# Nanobody variants against a transcriptional repressor from Erysipelotrichaceae

The target was a transcriptional repressor from Erysipelotrichaceae; the chain used may be a single domain of it. The binder was a nanobody of 121 residues. Both chains are numbered sequentially from their first residue, so binder positions may differ from standard antibody numbering.

Target sequence: MTYKHSKQRDMIMEFMQSMPGHASAEQIYEGMNQAGLKISLATIYRNLGILSDIQQVRKIPIDGDRFVYDKTSEPHYHFFCEKCHNLYDLEAPFDPEYQNQFTHDQVVGNIHSHEVVVKGVCKDCLDK

Starting nanobody, the first reference: QVQLQESGGGLVQAGGSLRLSCAASGTGYDIIFMGWYRQAPGKEREFVAAIFSNGFKNYADSVKGRFTISRDNAKNTVYLQMNSLKPEDTAVYYCAVNLYGSRYSSFRPYWGQGTQVTVSS

Computed backbone of the complex, before any changes:
Amino acid sequence: MTYKHSKQRDMIMEFMQSMPGHASAEQIYEGMNQAGLKISLATIYRNLGILSDIQQVRKIPIDGDRFVYDKTSEPHYHFFCEKCHNLYDLEAPFDPEYQNQFTHDQVVGNIHSHEVVVKGVCKDCLDK
Amino acid sequence: QVQLQESGGGLVQAGGSLRLSCAASGTGYDIIFMGWYRQAPGKEREFVAAIFSNGFKNYADSVKGRFTISRDNAKNTVYLQMNSLKPEDTAVYYCAVNLYGSRYSSFRPYWGQGTQVTVSS
């Protein structure tokens, strides 16, 4: 899908490129507005959707209808701590062939990508 | 504790120049951006300029072309060169730092105590 160039979308991408990791749309909104980049939350949601569609950011589901957005275009795996609600990048290497095991499932037509988010309790929360 | 120390304010005639600096210490997190806000008496604090860790800069329309923001990453210090100053630039200027706790995916804004800039006509 092709989208028209947008100055607001460029500003969101520039802000995200300054981040060392990932954030929710609400966190991106708060940070951008603190830096004088006045963009509505609705505009941020819309443009994060576009950036995800064109694979310039990764949209990572964490639970229900909640997502975090990762500036890193290269695929990698995540761990979600159910106690502290932090999302961590895992060092385990991404395996692009992992998704092929699902090609024989009756519902599957074409597989374009996969994501893995393992959930549990991080070491910091276990020591509590 | 994050501490911000502003300096460089003072009294200057219209058309003059000042250079503000702000040094950040006690940061245990990555600095996303450093910047400046200002507040004139009886008015709300307003954005002036920000510089991001990747070098991207944003300026308020009222200061574009007159103010230049820069940073020294080794010293965690941000500078604001203010040229062609006008009486409406009179305000307390506050340093702002936004930190990102990579482990917690959160933004943490911090503010300095402010430095007075007075521009006489």
């Amino acid at each position: 899908m092709t989208y028209k160039h947008s100055k607001q979308r460029d500003m969101i991408m520039e802000f995200m490129q300054s981040m060392p990791g990932h954030a929710s749309a609400e966190q991106i909104y708060e940070g951008m507005n603190q830096a004088g980049l006045k963009i509505s939350l609705a505009t941020i949601y819309r443009n994060l959707g576009i950036l995800s569609d064109i694979q310039q950011v990764r949209k990572i589901p964490i639970d229900g209808d909640r997502f975090v957005y990762d500036k890193t275009s290269e695929p990698h795996y995540h761990f979600f701590c159910e106690k502290c609600h932090n999302l961590y990048d895992l060092e385990a290497p991404f395996d692009p062939e992992y998704q092929n095991q699902f090609t024989h499932d009756q519902v599957v037509g074409n597989i374009h990508s996969h994501e893995v988010v393992v959930k549990g309790v991080c070491k910091d929360c276990l020591d509590k | 504790q994050v501490q911000l120390q502003e300096s460089g304010g003072g009294l200057v005639q219209a058309g003059g120049s000042l250079r503000l600096s702000c040094a950040a210490s006690g940061t245990g997190y990555d600095i996303i951006f450093m910047g400046w806000y200002r507040q004139a008496p009886g008015k709300e604090r307003e954005f002036v300029a920000a510089i991001f860790s990747n070098g991207f800069k944003n300026y308020a329309d009222s200061v574009k072309g007159r103010f230049t923001i820069s940073r020294d990453n080794a010293k965690n210090t941000v500078y604001l060169q203010m040229n062609s100053l006008k009486p409406e630039d009179t305000a307390v200027y506050y340093c702002a730092v936004n930190l990102y706790g990579s482990r917690y995916s959160s933004f943490r804004p911090y503010w300095g105590q402010g430095t007075q800039v007075t521009v006489s006509s």

Structures and outcomes alike were computed; nothing here was measured at the bench.

## The site

The nanobody sat against a largely helical face of the repressor. Target residues F15, M19, P20, A35 and L37 offered greasy surface, with Q34 and Q27 among them. Target E14 and E30 brought negative charge, and D124 brought more near the strand residues N86, L87 and Y88.

In the starting pose, CDR1 placed D30 on target P20, I32 on F15, and F33 on Q34 and A35. In CDR2, F52 covered target F15, S18, A35 and L37, while the N58 side chain hydrogen-bonded to the backbone of A35 and G36. In CDR3, Y100 packed on target P20 and G21 and its side chain bonded to the backbone of H22. Further along the same loop, F107 packed on F15, M19, A23 and Q27. Framework residues Y37 and F47 added contacts to Q34, A35 and G36.

Each variant below was built on the reference of that moment and compared with it.

## Variant 1: F33E, S105G and F107L

This variant combined one CDR1 mutation with two in CDR3. Predicted binding was unchanged, and the starting design remained the reference.

F33 had packed on target Q34 and A35; E33 kept only slight contact there. G105 lost the serine side chain's hydrogen bond to target H22 but kept its own backbone bond to Q27. L107 still packed on F15, without the phenylalanine's contacts to M19, A23 and Q27. The contacts suggested a loss that the prediction did not show, and they do not explain why.

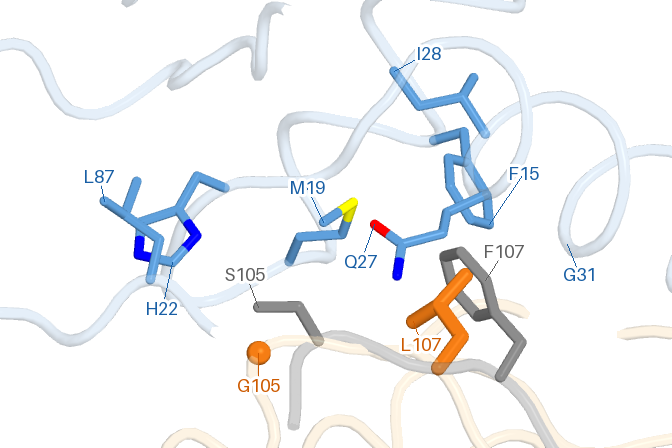
Close-up of F107L and S105G, with the old side chains gray, the new ones orange and the target's residues blue, including F15, M19, H22 and Q27. In every panel, a dashed line is a polar contact in that particular model; the description keeps to bonds found in a majority of the models.

## Variant 2: F33L, Y100L and Y104A

Here an aromatic residue in CDR1 and two in CDR3 were cut down to smaller aliphatic ones. The variant was a poorer predicted binder, and the reference stayed as it was.

L33 kept target A35 but lost Q34. L100 still packed on P20, but lost G21 and the hydrogen bond to the backbone of H22. A104 gave up side-chain packing on N86, though its backbone bonded to Q27 and N86. Leucine has no hydroxyl to replace tyrosine's, so Y100L probably contributed to the drop, but the three mutations were not separated.

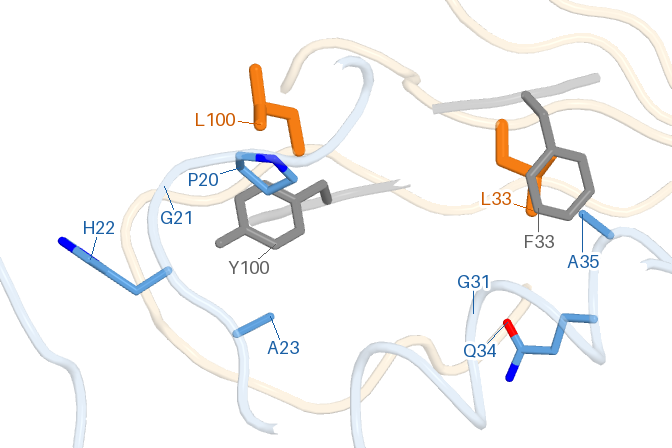
Close-up of Y100L and F33L beside target residues P20, G21, H22, Q34 and A35.

## Variant 3: F56I, S105R and S106A

One mutation fell in CDR2 and two in neighbouring CDR3 positions. The variant ranked worse, and the starting design was kept again.

In the reference, F56 packed on target E14 and L37, S105 bonded to H22 and Q27, and S106 made only slight contact with Q27. The model did not settle on a reliable placement for the variant, so its new contacts cannot be read. The long, charged arginine may have been hard to fit where a small serine had been, but the data cannot assign the loss to it.

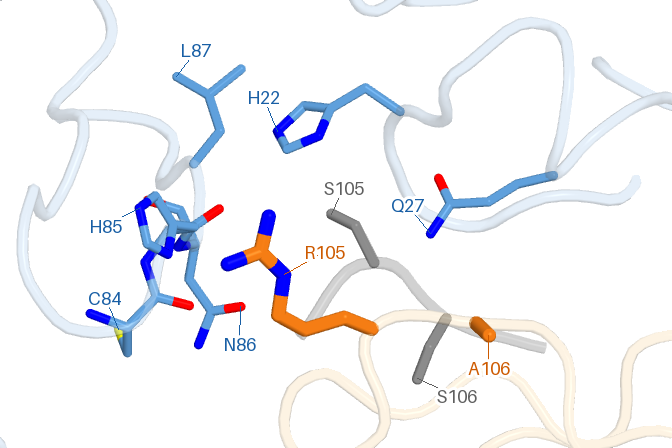
Close-up of S105R and S106A, with the variant laid onto the earlier design's pose, near target residues H22, Q27, N86 and L87.

## Variant 4: P109F

This single mutation sat late in CDR3, where P109 only grazed target Q34. It was predicted to improve binding, and P109F was carried into the new reference.

F109 packed on Q34 properly. Elsewhere, the salt bridge between binder R103 and target D124 disappeared, as did F107's contact with M19. The likely reason for the gain is size: phenylalanine offers a broader surface to the glutamine than proline does. Because the mutation was made alone, the improvement belongs to it.

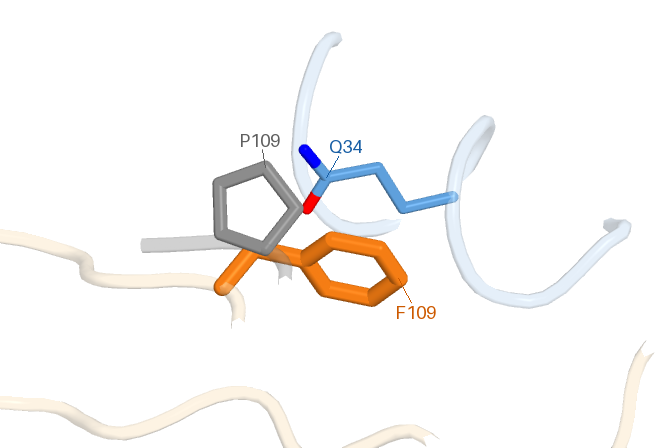
Close-up of P109F beside target residue Q34.

## Variant 5: S106R

A small CDR3 serine, barely in contact with target Q27, became a long, positively charged arginine. Predicted binding was unchanged, and the reference kept its serine.

R106 packed on target N86, and binder I32 gained a contact with S18. Neither was matched by a better rank. Target N86 is polar but uncharged, so the new positive charge probably found little to reward it there.

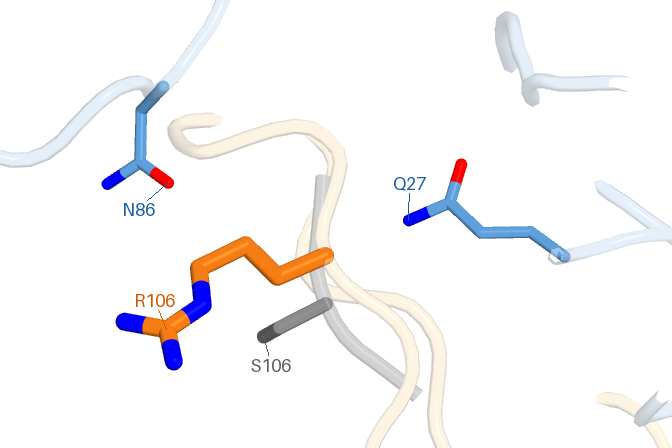
Close-up of S106R beside target residues Q27 and N86.

## Variant 6: D30N, N54D and S105G

These mutations touched all three CDRs, trading one charge away in CDR1 and adding one in CDR2. The variant ranked level with the reference, which was retained.

N30 made only slight contact with target P20, where D30 had packed. N54 had hydrogen-bonded to E14; D54 placed a second negative charge near that glutamate. G105 lost the serine side chain's bonds to H22 and the backbone of L87, but kept its backbone bond to Q27. Like charges repel, so N54D looks unfavorable on paper; any cost was evidently small or offset within the trio.

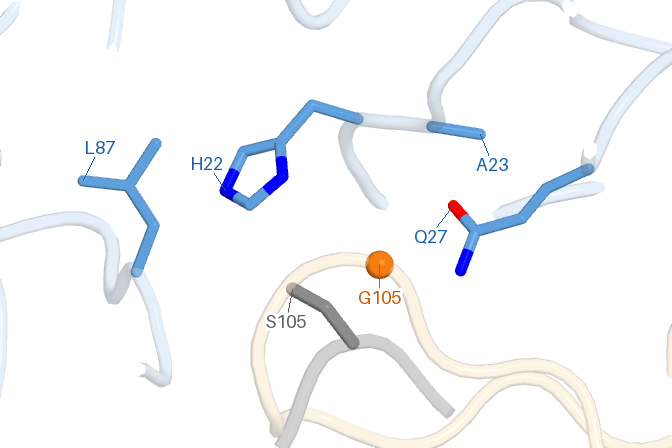
Close-up of S105G beside target residues H22, A23, Q27 and L87.

## Variant 7: F56N and Y104L

This pair replaced a CDR2 phenylalanine with a small polar residue and a CDR3 tyrosine with a greasy one. It showed no predicted change, so neither mutation was adopted.

N56 retained slight contact with target E14 and lost L37. Y104 had packed on N86, Y88 and D124 and hydrogen-bonded to D124; L104 merely brushed N86. Binder N54 also lost its bond to E14. With so many contacts gone and no change in rank, these interactions probably contributed little to the prediction, unless something unseen compensated.

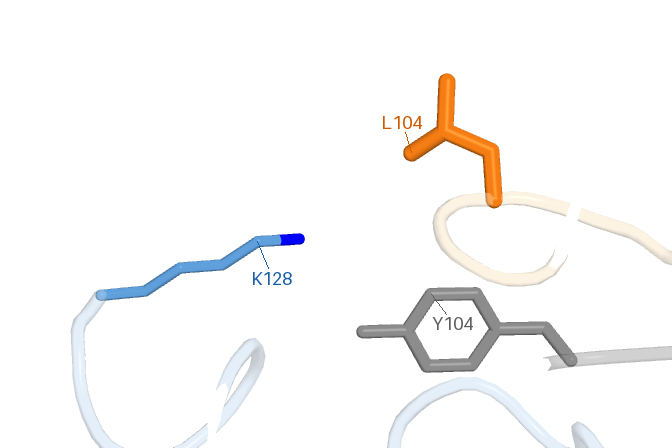
Close-up of Y104L with the old binder laid onto the new pose, near target residue K128.

## Variant 8: D30F and N54T

Here a charged CDR1 residue became a large aromatic, and a CDR2 asparagine became threonine. The pair was a better predicted binder, and both mutations entered the reference.

F30 packed on target P20, as D30 had. T54 exchanged the hydrogen bond to E14 for packing on Q17 and S18. Nearby, I32 gained S18 and F33 gained F15, while R103 regained its salt bridge with D124; S105 lost its bond to the backbone of L87. Threonine's methyl group may suit the new packing, but the gain belongs to the pair until one half is tested alone.

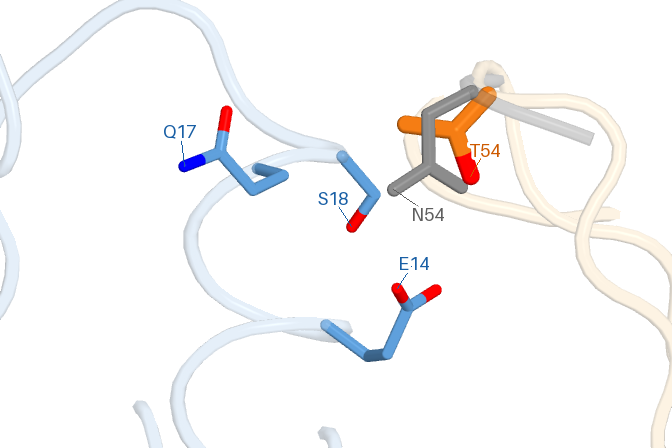
Close-up of N54T beside target residues E14, Q17 and S18.

## Variant 9: N58W

This lone CDR2 mutation replaced a compact polar residue with the largest aromatic one. Predicted binding was much weaker, and N58 was kept.

The N58 side chain had hydrogen-bonded to the backbone of target A35 and G36 while packing on L37. W58 packed on M11 and L37 but made neither bond. Binder F33 also lost F15, and A50 lost A35, although Y100 gained H22. Tryptophan's bulk probably disturbed a tight spot while removing the polar partner for the target backbone.

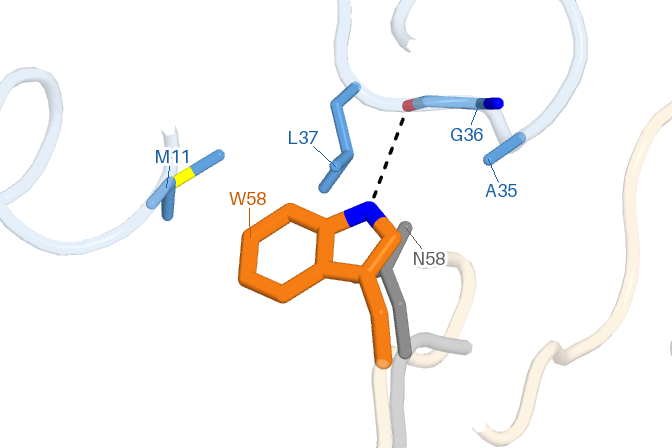
Close-up of N58W beside target residues M11, A35, G36 and L37.

## Variant 10: F30D and F52L

F30D returned CDR1 position 30 to its original aspartate, while F52L trimmed an aromatic in CDR2. Predicted binding held steady, and the reference kept both phenylalanines.

D30 still packed on target P20. L52 held F15 and S18 and gained E14, but lost A35 and L37. Y100 gained H22 and S105 regained its bond to the backbone of L87, while I32 lost M19 and F33 lost F15. Leucine is still greasy, which may be enough at position 52. The result also gives no sign that F30 was essential to the earlier gain, though the second mutation blurs that reading.

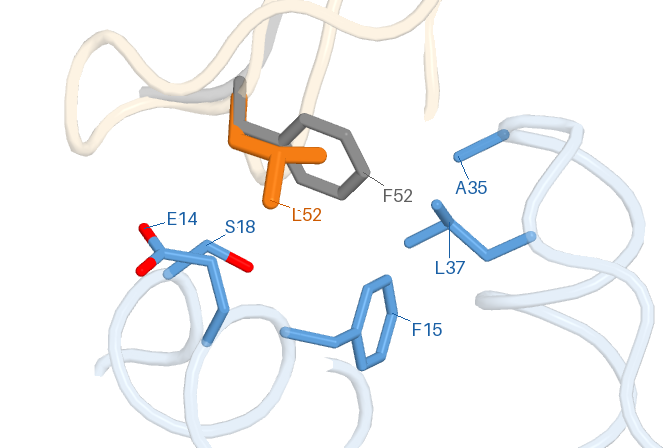
Close-up of F52L beside target residues E14, F15, S18, A35 and L37.

## Variant 11: F52L and S53G

Two adjacent CDR2 residues were made smaller. The variant ranked about level with the reference, and neither mutation was taken up.

L52 packed on target E14 and F15, losing S18, A35 and L37. The S53 side chain had bonded to the backbone of S18; G53 has no side chain, but its own backbone bonded to S18 instead. That substitute bond may help explain the tolerance. Y100 gained H22, while I32 lost M19 and T54 lost S18.

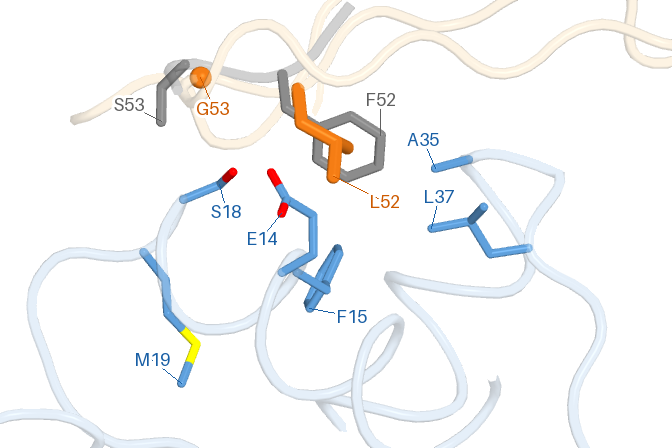
Close-up of F52L and S53G beside target residues E14, F15, S18, M19, A35 and L37.

## Variant 12: F52L

Now F52L stood alone. It brought no predicted change, and F52 remained in the reference.

L52 packed on target E14 and S18, giving up F15, A35 and L37, while Y100 gained H22. The smaller side chain probably kept enough greasy contact to hold its rank. Tested singly, the mutation showed that the aromatic ring was not required here.

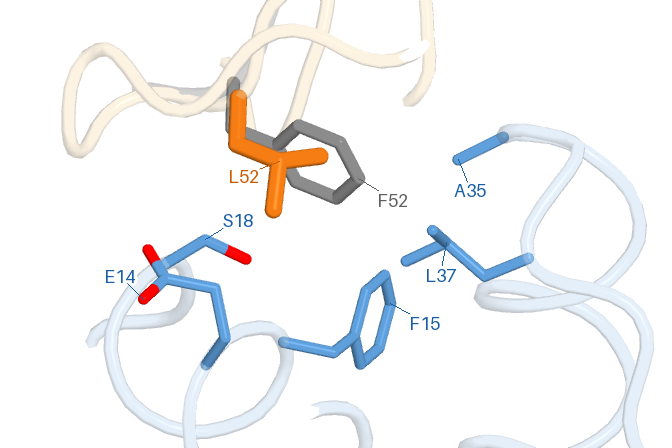
Close-up of F52L alone beside target residues E14, F15, S18, A35 and L37.

## Variant 13: F30L and S105Y

One CDR1 aromatic became aliphatic, and a small CDR3 serine became a bulky tyrosine. The variant was predicted to impair binding, and the reference was left alone.

L30 still packed on target P20. The clearer change was at position 105, where the backbone bond to Q27 vanished and Y105 found no lasting partner on the target. Y100 did gain H22. The tyrosine was probably too large for the serine's place, but the pairing leaves some doubt.

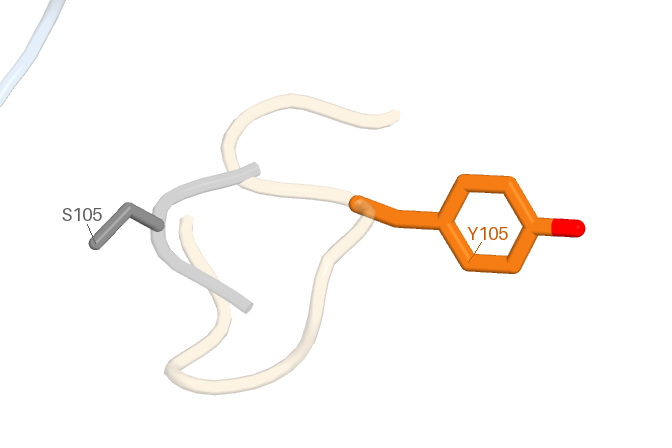
Close-up of S105Y with the old binder laid onto the new pose; no target residue is close enough to be drawn.

## Variant 14: I32V, N98K and Y104T

This variant trimmed a CDR1 isoleucine, put a positive charge early in CDR3 and replaced a CDR3 tyrosine with threonine. Predicted binding was improved, and all three mutations joined the reference.

V32 held the same target residues as I32: F15, S18 and M19. K98 kept the hydrogen bond to Q34, packed on it, and added a salt bridge with E30. T104 still packed on N86. F30 gained M19 and S105 regained the backbone of L87, while F33 lost F15. The opposite charges of K98 and E30 offer the plainest explanation, though the trio was never split.

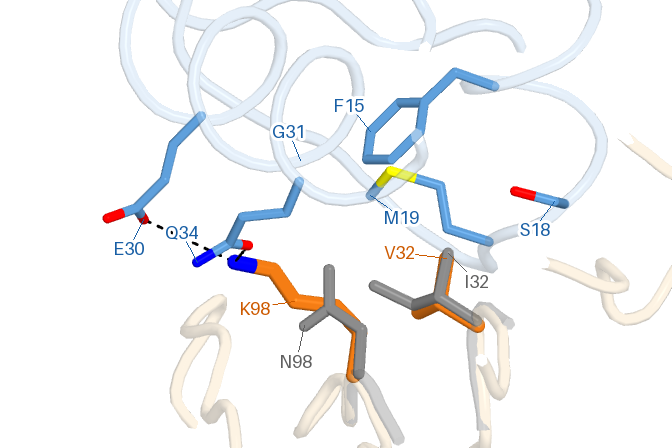
Close-up of I32V and N98K beside target residues F15, S18, M19, E30, G31 and Q34.

## Variant 15: S102R

Another CDR3 serine, this one only grazing target P20 and L87, became arginine. Predicted binding was unchanged, and S102 stayed.

R102 packed on P20. Proline carries no charge, so the contact probably used the arginine's length without rewarding its positive charge.

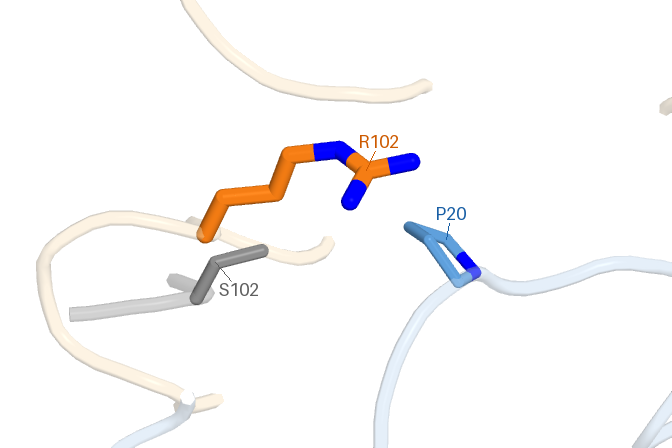
Close-up of S102R beside target residue P20.

## Variant 16: F107L

This CDR3 mutation, seen earlier in company, was tested alone. The variant ranked on a par with the reference, which kept F107.

L107 held target F15, M19 and Q27 and lost only A23; F33 gained G31. Leucine probably remained large and greasy enough to fill most of the phenylalanine's role.

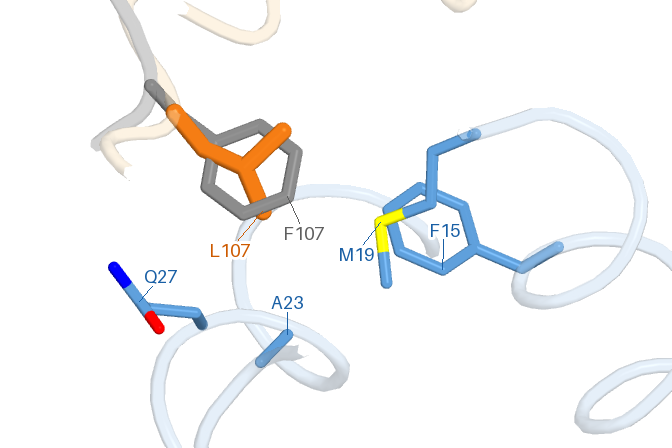
Close-up of F107L beside target residues F15, M19, A23 and Q27.

## Variant 17: S53A

Here a CDR2 serine lost its hydroxyl. No predicted change followed, and S53 was retained.

The S53 side chain's bond to the backbone of target S18 gave way to simple packing by A53 on the same residue. F33 gained G31 and V32 lost M19. Contact with S18 probably mattered more than that particular hydrogen bond.

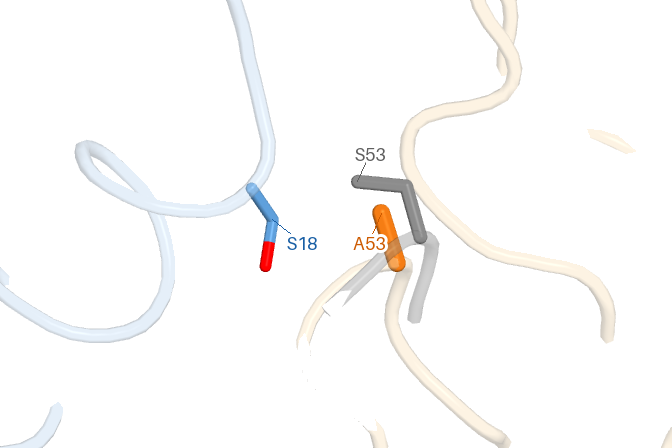
Close-up of S53A beside target residue S18.

## The final design

The best design carried D30F, I32V, N54T, N98K, Y104T and P109F. It was a far better predicted binder than the starting nanobody, with a confidently modelled interface.

Final nanobody: QVQLQESGGGLVQAGGSLRLSCAASGTGYFIVFMGWYRQAPGKEREFVAAIFSTGFKNYADSVKGRFTISRDNAKNTVYLQMNSLKPEDTAVYYCAVKLYGSRTSSFRFYWGQGTQVTVSS

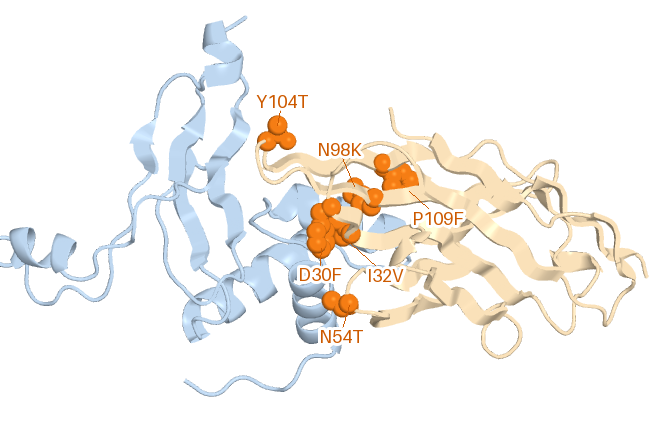
The whole final complex, with the target pale blue, the binder pale orange and the side chains that differ from the start shown as orange spheres.

## What this target wants from a binder

The predictions favor a greasy center with well-placed polar contacts around it. Binder positions 32, 52 and 107 face target residues such as F15, S18 and M19 and need medium to large hydrophobic side chains. Leucine held its rank alone at 52 and 107, so an aromatic ring is not essential at either. Position 109 gained from phenylalanine against target Q34, the clearest single improvement.

Position 58 calls for a compact side chain that can hydrogen-bond to the backbone of target A35 and G36; asparagine did so, and tryptophan was costly. Y100 is worth keeping for its packing on P20 and its bond to the backbone of H22, although its replacement was tested only alongside other mutations.

Near target E30, a positive charge at position 98 looks promising, but its gain was shared with I32V and Y104T. Threonine at 54 likewise came with D30F. Position 30 tolerated aspartate when F52L was also present, so its phenylalanine remains unproven.

Position 105 seems to want a small residue: glycine appeared in variants that held their rank, arginine and tyrosine in ones that fell, always with other mutations. At 53, losing the serine hydroxyl was harmless as long as contact with target S18 survived. Arginine at 102 or 106 added contact without predicted benefit. The main things to avoid are bulk in tight spots, lost bonds to the target's backbone, and charge with no opposite partner.